# Nanobody swaps against V.NaeI

The target is the type II nicking enzyme V.NaeI (vsr) from *Lentzea aerocolonigenes*. The starting nanobody sits on a helical face rich in lysine and arginine, bordered by strands and loops. All structures and outcomes here are computed predictions, untested by experiment.

Target sequence: MSDKSSRAAARARAHASGTYPAPLNAGRSRNMQANRRSGTKPEAALRSALFKLGYRYRKDFLLRLGDGVKVKPDIVFTARKVAVFIDGCFWHVCPDHGRQPTTNEWYWSPKLRRNVERDRTVNQSLTNAGWRVLRVWEHEELQDAVAAVVDTLHHLEHGFDTSAED

Starting nanobody: DVQLVESGGGLVQAGGSLRLSCAASGFTFSDYAMYWGRQAPGKGREWVSDIYGSGGSTYYASSVKGRFTISRDNAKNTLYLQMNNLKPEDTALYYCAKDVYYDSSGYEDYWGQGTQVTVSS

Modelled complex:
């Protein structure tokens, strides 16, 4: 009970700030990275789970933002203006798994800086254009990622039917 | 069919200036950050400078900051590197690159073949 409330609060903070949530459950973690070992990409797993729950969205939807910023969120709810990104821990330097590589630092160090700074610019540009931005780490558990998306959509639409849960 | 063709290299005396150009084709140039790298004889590769798609944000390696200026002309699909107050340690093969922001579909930067800069004392 309290673990679910703590996770919901952490996801709400990450959503509002456009930053990544920290893992809430240090003793147990089943994350979207495990799906990569089975050959399923994390974004495909989240999309499939949302689709099975009756949600409909766009993928590969290009958003052209001001100042030369272009982005394809992993999941886009166009009518509700919700953009969901599933961020790789290495590429976006997550607090738990991010680290500076020791090989080819001439390439990776500025590359990772650009990715982090572009994440910030994308979040700000989307927010300025009236979008809600949700970023989810690939190390998050699938059900937690699903819950974060559902919570975001529910809080934006008062008429959204949540009774399908039981 | 991404192509990046560098030009403007050559031999220059220390303290001199040189302007490198990189002609880009095969992609929408303004959509991508671009960067310059270099490789000196007997040394590893080094990142020099990058510029974001709008041309507003620029970054420089500490070894060149204040001497080099990166710029782009999105109408001409051309990236530039103005190099002032050149030093012998700036001698290198200079190459431009197209940065690709990671997404779920993949990411692979593209490099040109480079242009040689030689700074004599």

Numbering is sequential along each chain rather than by antibody convention. The parent sequence is the best design so far.

## Tyrosine 59 to glutamine, aspartate 99 to glutamate

What do these CDR2 and CDR3 swaps do? Predicted binding is probably weaker, so both are dropped. In a different pose, binder Gln59 loses tyrosine's contacts with target Arg113 and Glu117, while the longer Glu99 pairs with target Arg118 instead of Lys111 and Arg114.

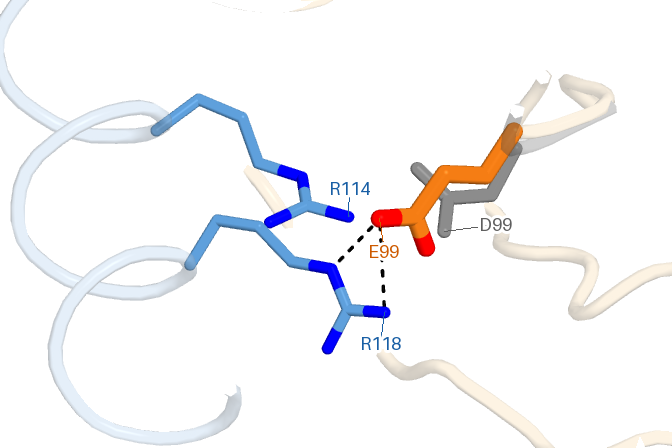
Aspartate 99 to glutamate near target Arg114 and Arg118 (blue), with the old side chain (gray) overlaid on the new (orange) in the new pose. In every panel, a dashed line is a polar contact in that particular model; only those that persist from model to model count as bonds in the text.

## Alanine 33 to tyrosine, tyrosine 52 to serine, alanine 97 to valine

How does one swap in each CDR fare? This variant scores above the parent sequence and replaces it. Binder Ser52 gives up the helix, while Tyr33 takes over packing against target Arg114 and hydrogen bonding to Glu117, perhaps from a better angle. Binder position 97 still makes no lasting contact.

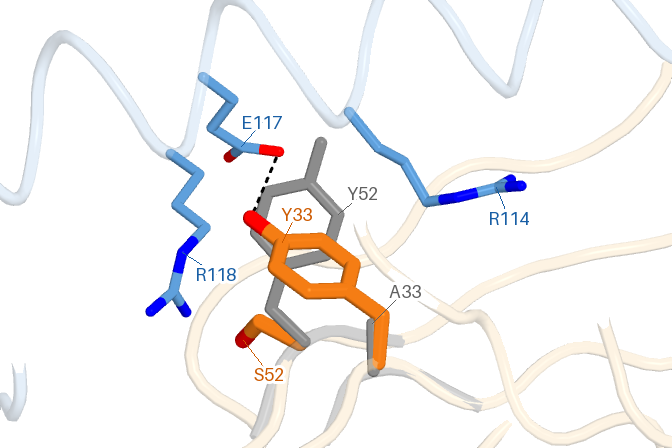
Alanine 33 to tyrosine and tyrosine 52 to serine, overlaid near target Arg114, Glu117 and Arg118.

## Aspartate 31 to glutamate, valine 100 to threonine, glutamate 108 to aspartate

Do conservative CDR1 and CDR3 swaps matter? The variant scores about level and is set aside. Binder Glu31 keeps the salt bridge to target Lys70, and Thr100 still bonds to target Lys111. Binder position 108 trades target Tyr20 for Arg30, but Tyr101 loses its bond to target Asp119.

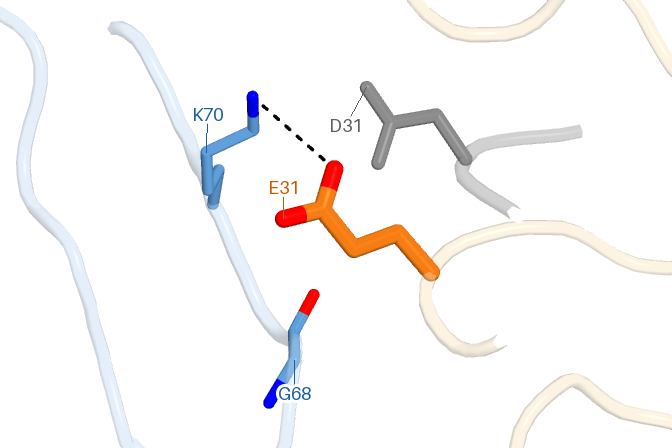
Aspartate 31 to glutamate beside target Gly68 and Lys70.

## Aspartate 31 to glutamate, serine 54 to arginine, valine 100 to threonine

What if the third swap lies in CDR2? Predicted binding is similar, and the parent sequence stays. Unlike serine, binder Arg54 hydrogen bonds to the backbone of target Asp67, while the links to target Lys70 and Lys111 persist. The new bond may merely replace one to water.

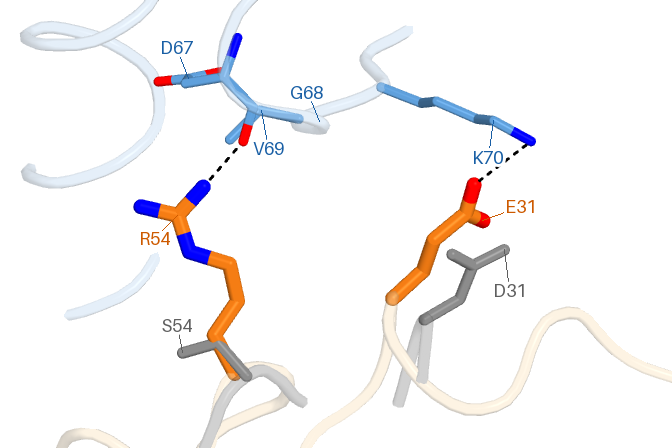
Aspartate 31 to glutamate and serine 54 to arginine along target Asp67 to Lys70.

## Aspartate 31 to glutamate, valine 100 to threonine, tyrosine 102 to tryptophan

And with a larger CDR3 ring? The variant roughly ties in silico and is not kept. Binder Tyr102 lies against target Trp91, Trp108 and Lys111, whereas tryptophan retains only Trp91. The other swaps preserve their partners.

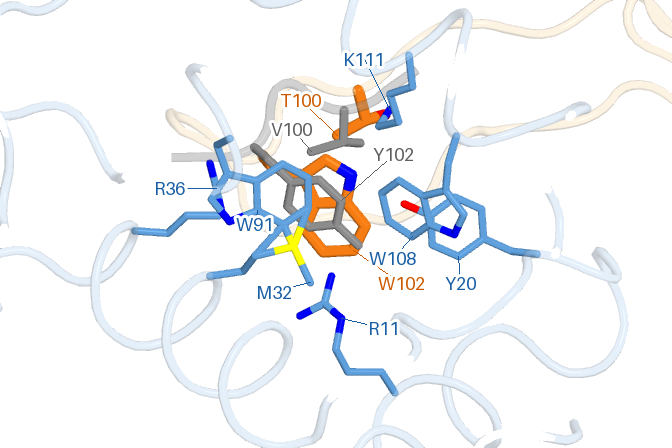
Tyrosine 102 to tryptophan and valine 100 to threonine near target Trp91, Trp108 and Lys111.

## Aspartate 31 to glutamate, glycine 53 to tryptophan, valine 100 to threonine, tyrosine 107 to threonine

What happens when CDR2 gains a ring and CDR3 loses one? This variant is predicted to bind better and becomes the parent sequence. Where glycine makes no lasting contact, binder Trp53 rests against target Gly68, Val69, Arg118 and Thr121. Binder Glu31 now pairs with target Arg64 as well as Lys70, Thr100 holds target Lys111, and position 107 stays free. Since the swaps at 31 and 100 bring no gain in earlier variants, the new ring is a plausible, though unisolated, cause.

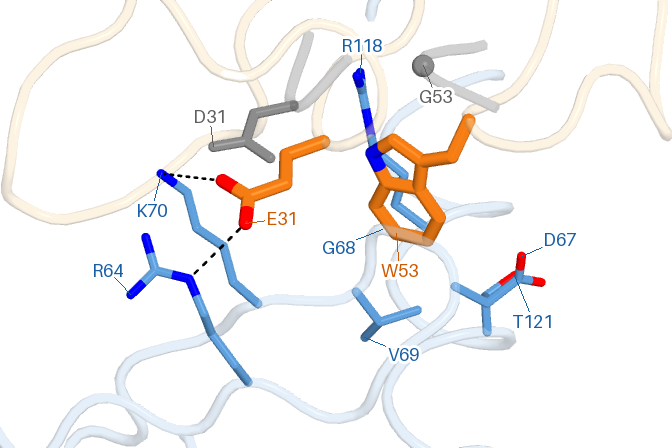
Aspartate 31 to glutamate and glycine 53 to tryptophan among target Arg64, Val69, Lys70 and Arg118.

## Aspartate 50 to tryptophan, tyrosine 101 to glutamate

How does trading acid for ring in CDR2, and the reverse in CDR3, turn out? The variant scores far below the parent sequence and is discarded. In the parent, Asp50 pairs with target Arg113 and Arg114, and Tyr101 lies along the helix, bonding to target Asp119. Losing either could be costly, but the new pose is too uncertain to interpret.

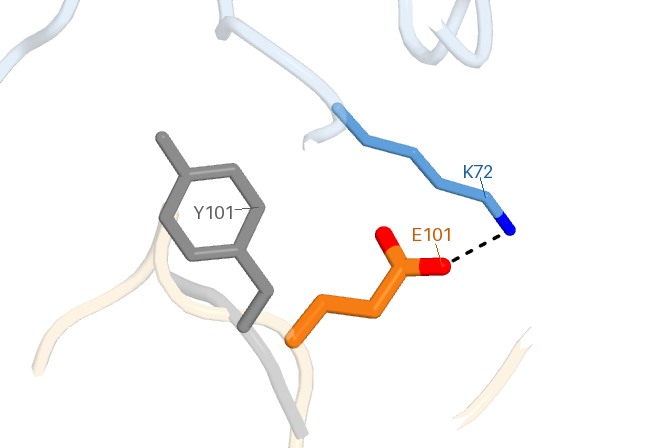
Tyrosine 101 to glutamate, overlaid with target Lys72 shown.

## Tryptophan 53 to tyrosine, threonine 107 to glutamate, glutamate 108 to phenylalanine

What comes of a smaller CDR2 ring and a relocated CDR3 charge? Predicted binding hardly changes, so the parent sequence stands. Binder Tyr53 keeps most of tryptophan's packing. At previously idle positions, binder Glu107 pairs with target Arg7, and Phe108 meets target Arg11, Tyr20 and Ala26. Binder Tyr33 loses target Glu117, possibly offsetting these additions.

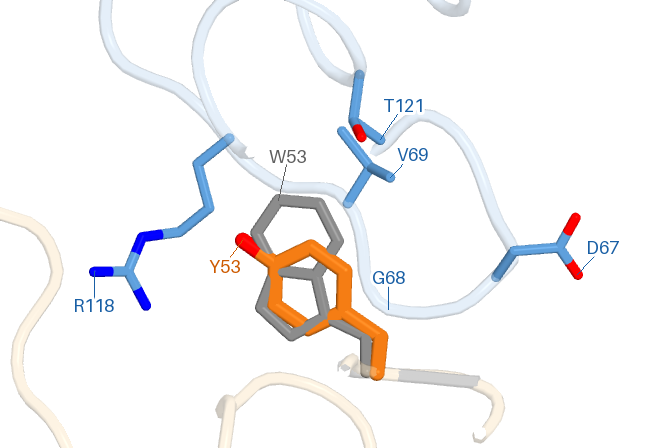
Tryptophan 53 to tyrosine, overlaid near target Gly68, Val69 and Arg118.

## Glutamate 31 to tyrosine, tyrosine 35 to leucine

How does CDR1 take these swaps? The variant underperforms in silico and is dropped. Binder Tyr31 touches target Leu62, Lys70 and Lys72 but cannot form glutamate's salt bridges. Binder Leu35 only grazes target Arg114, where tyrosine offers a flat packing face.

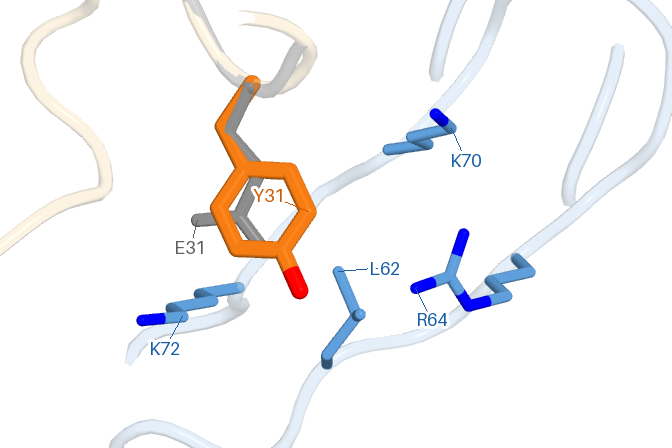
Glutamate 31 to tyrosine, overlaid near target Leu62, Arg64, Lys70 and Lys72.

## Tryptophan 53 to tyrosine, tyrosine 102 to arginine, threonine 107 to tyrosine

What if the smaller CDR2 ring accompanies other CDR3 swaps? Predicted binding is stronger, and all three carry forward. Binder position 102 leaves target Trp91, its new positive charge pairing with target Asp74 and Asp87 despite nearby Arg135. It also hydrogen bonds to target His92 and the Ile86 backbone. Binder Tyr107, unlike threonine, nestles against target Trp91, His92 and Asn115, while Tyr53 preserves most of the CDR2 packing.

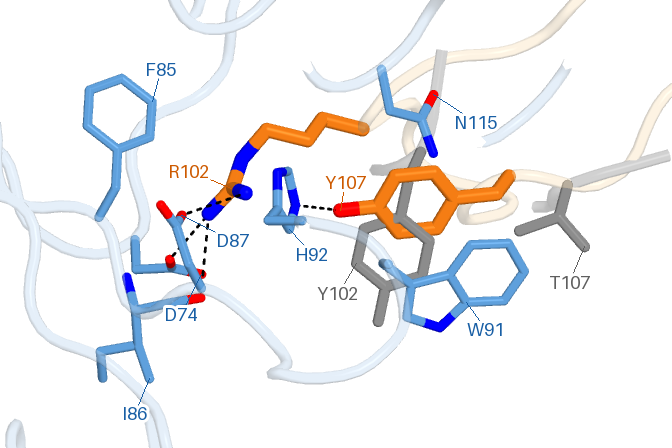
Tyrosine 102 to arginine and threonine 107 to tyrosine among target Asp74, Asp87, Trp91 and His92.

## Arginine 102 to tyrosine, serine 104 to arginine, tyrosine 107 to threonine

Does arginine's place in CDR3 matter? The variant scores alongside the parent sequence, which stays. Binder Thr107 loses the ring's contacts, and Tyr102 returns to target Trp91. Binder Arg104, where serine is idle, pairs with target Glu43 and Asp74 and may compensate.

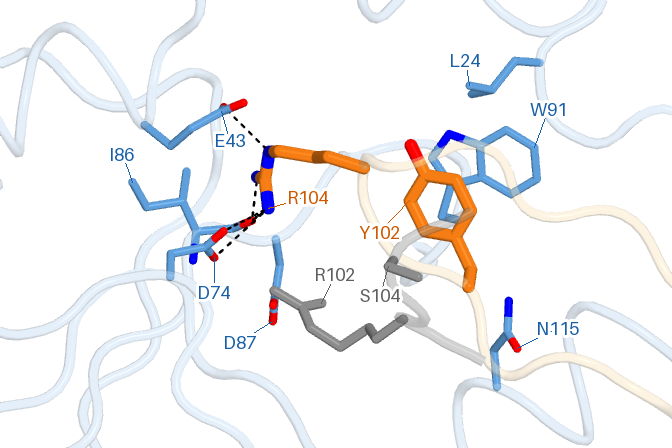
Arginine 102 to tyrosine and serine 104 to arginine near target Glu43, Asp74 and Trp91.

## Arginine 102 to tyrosine, tyrosine 107 to threonine, glutamate 108 to phenylalanine

What about CDR3 without arginine? Predicted binding is again about equal, and nothing is carried forward. Binder Tyr102 contacts target Trp91 and His92 without arginine's salt bridges, while binder Thr107 and Phe108 find no stable partner. The contacts do not explain the tie, which cautions against calling binder Arg102 or Tyr107 essential.

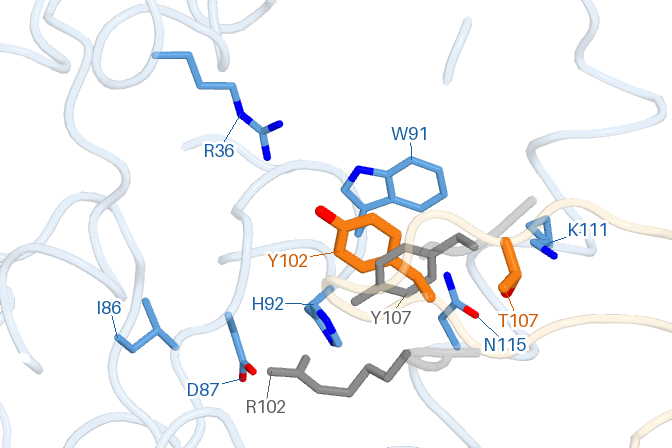
Arginine 102 to tyrosine and tyrosine 107 to threonine near target Asp87, Trp91 and His92.

## Glutamate 31 to proline

What does this lone CDR1 swap do? The variant is predicted to bind worse and is rejected. Binder Pro31 touches target Val69 but forfeits the salt bridge to Arg64. Neighbouring binder Tyr32 and Tyr33 lose hydrogen bonds to target Lys70 and Glu117, suggesting that proline also disturbs the loop.

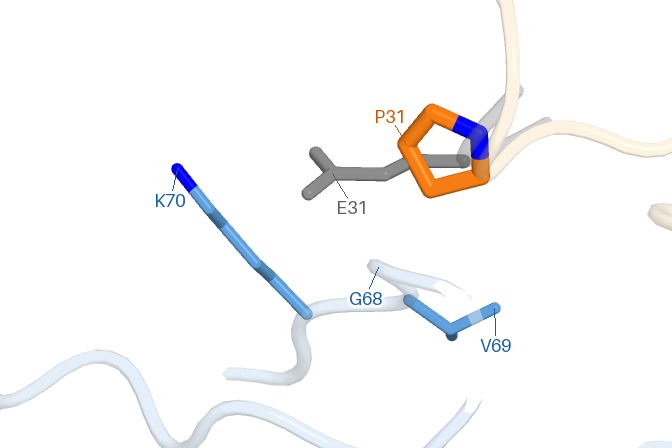
Glutamate 31 to proline, overlaid near target Gly68, Val69 and Lys70.

## Serine 30 to histidine, aspartate 50 to glutamine, tyrosine 107 to aspartate

How do polar swaps across the CDRs fare? Predicted binding is far weaker, so the parent sequence remains. No reliable pose emerges. Binder Ser30 only brushes target Gly68, and threonine is tolerated at binder position 107, so suspicion falls on removing the charge facing target Arg113 and Arg114. The incoming histidine or aspartate could also contribute.

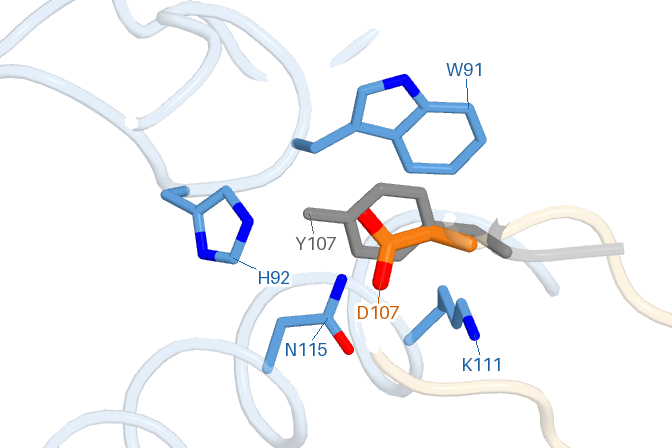
Tyrosine 107 to aspartate with target Trp91, His92, Lys111 and Asn115.

## The resulting design

The best design scores far above the start, with moderate confidence in its modelled interface. It differs at Glu31, Tyr33, Ser52, Tyr53, Val97, Thr100 and Arg102.

Final nanobody: DVQLVESGGGLVQAGGSLRLSCAASGFTFSEYYMYWGRQAPGKGREWVSDISYSGGSTYYASSVKGRFTISRDNAKNTLYLQMNNLKPEDTALYYCVKDTYRDSSGYEDYWGQGTQVTVSS

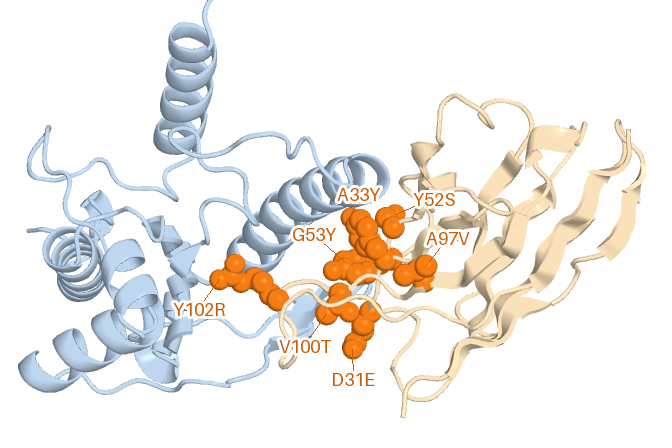
The final complex, with the target pale blue, the binder pale orange and changed side chains as orange spheres.

## What this target wants

The predictions favor aspartates at binder positions 50 and 99 facing the basic helix, surrounded by tyrosines at 33, 35 and 101, and probably 59. They also favor an acid at binder position 31, near target Arg64 and Lys70, and an aromatic ring at 53, between target Val69 and Arg118. CDR3 allows some choice: binder Arg102 and Tyr107 suit the target's acidic patch and Trp91 loop, but alternatives score similarly.

The clearest swap to avoid is proline at binder position 31. Variants that remove Asp50, or lose the ring at 35 or 101, also underperform in silico, though always alongside other swaps.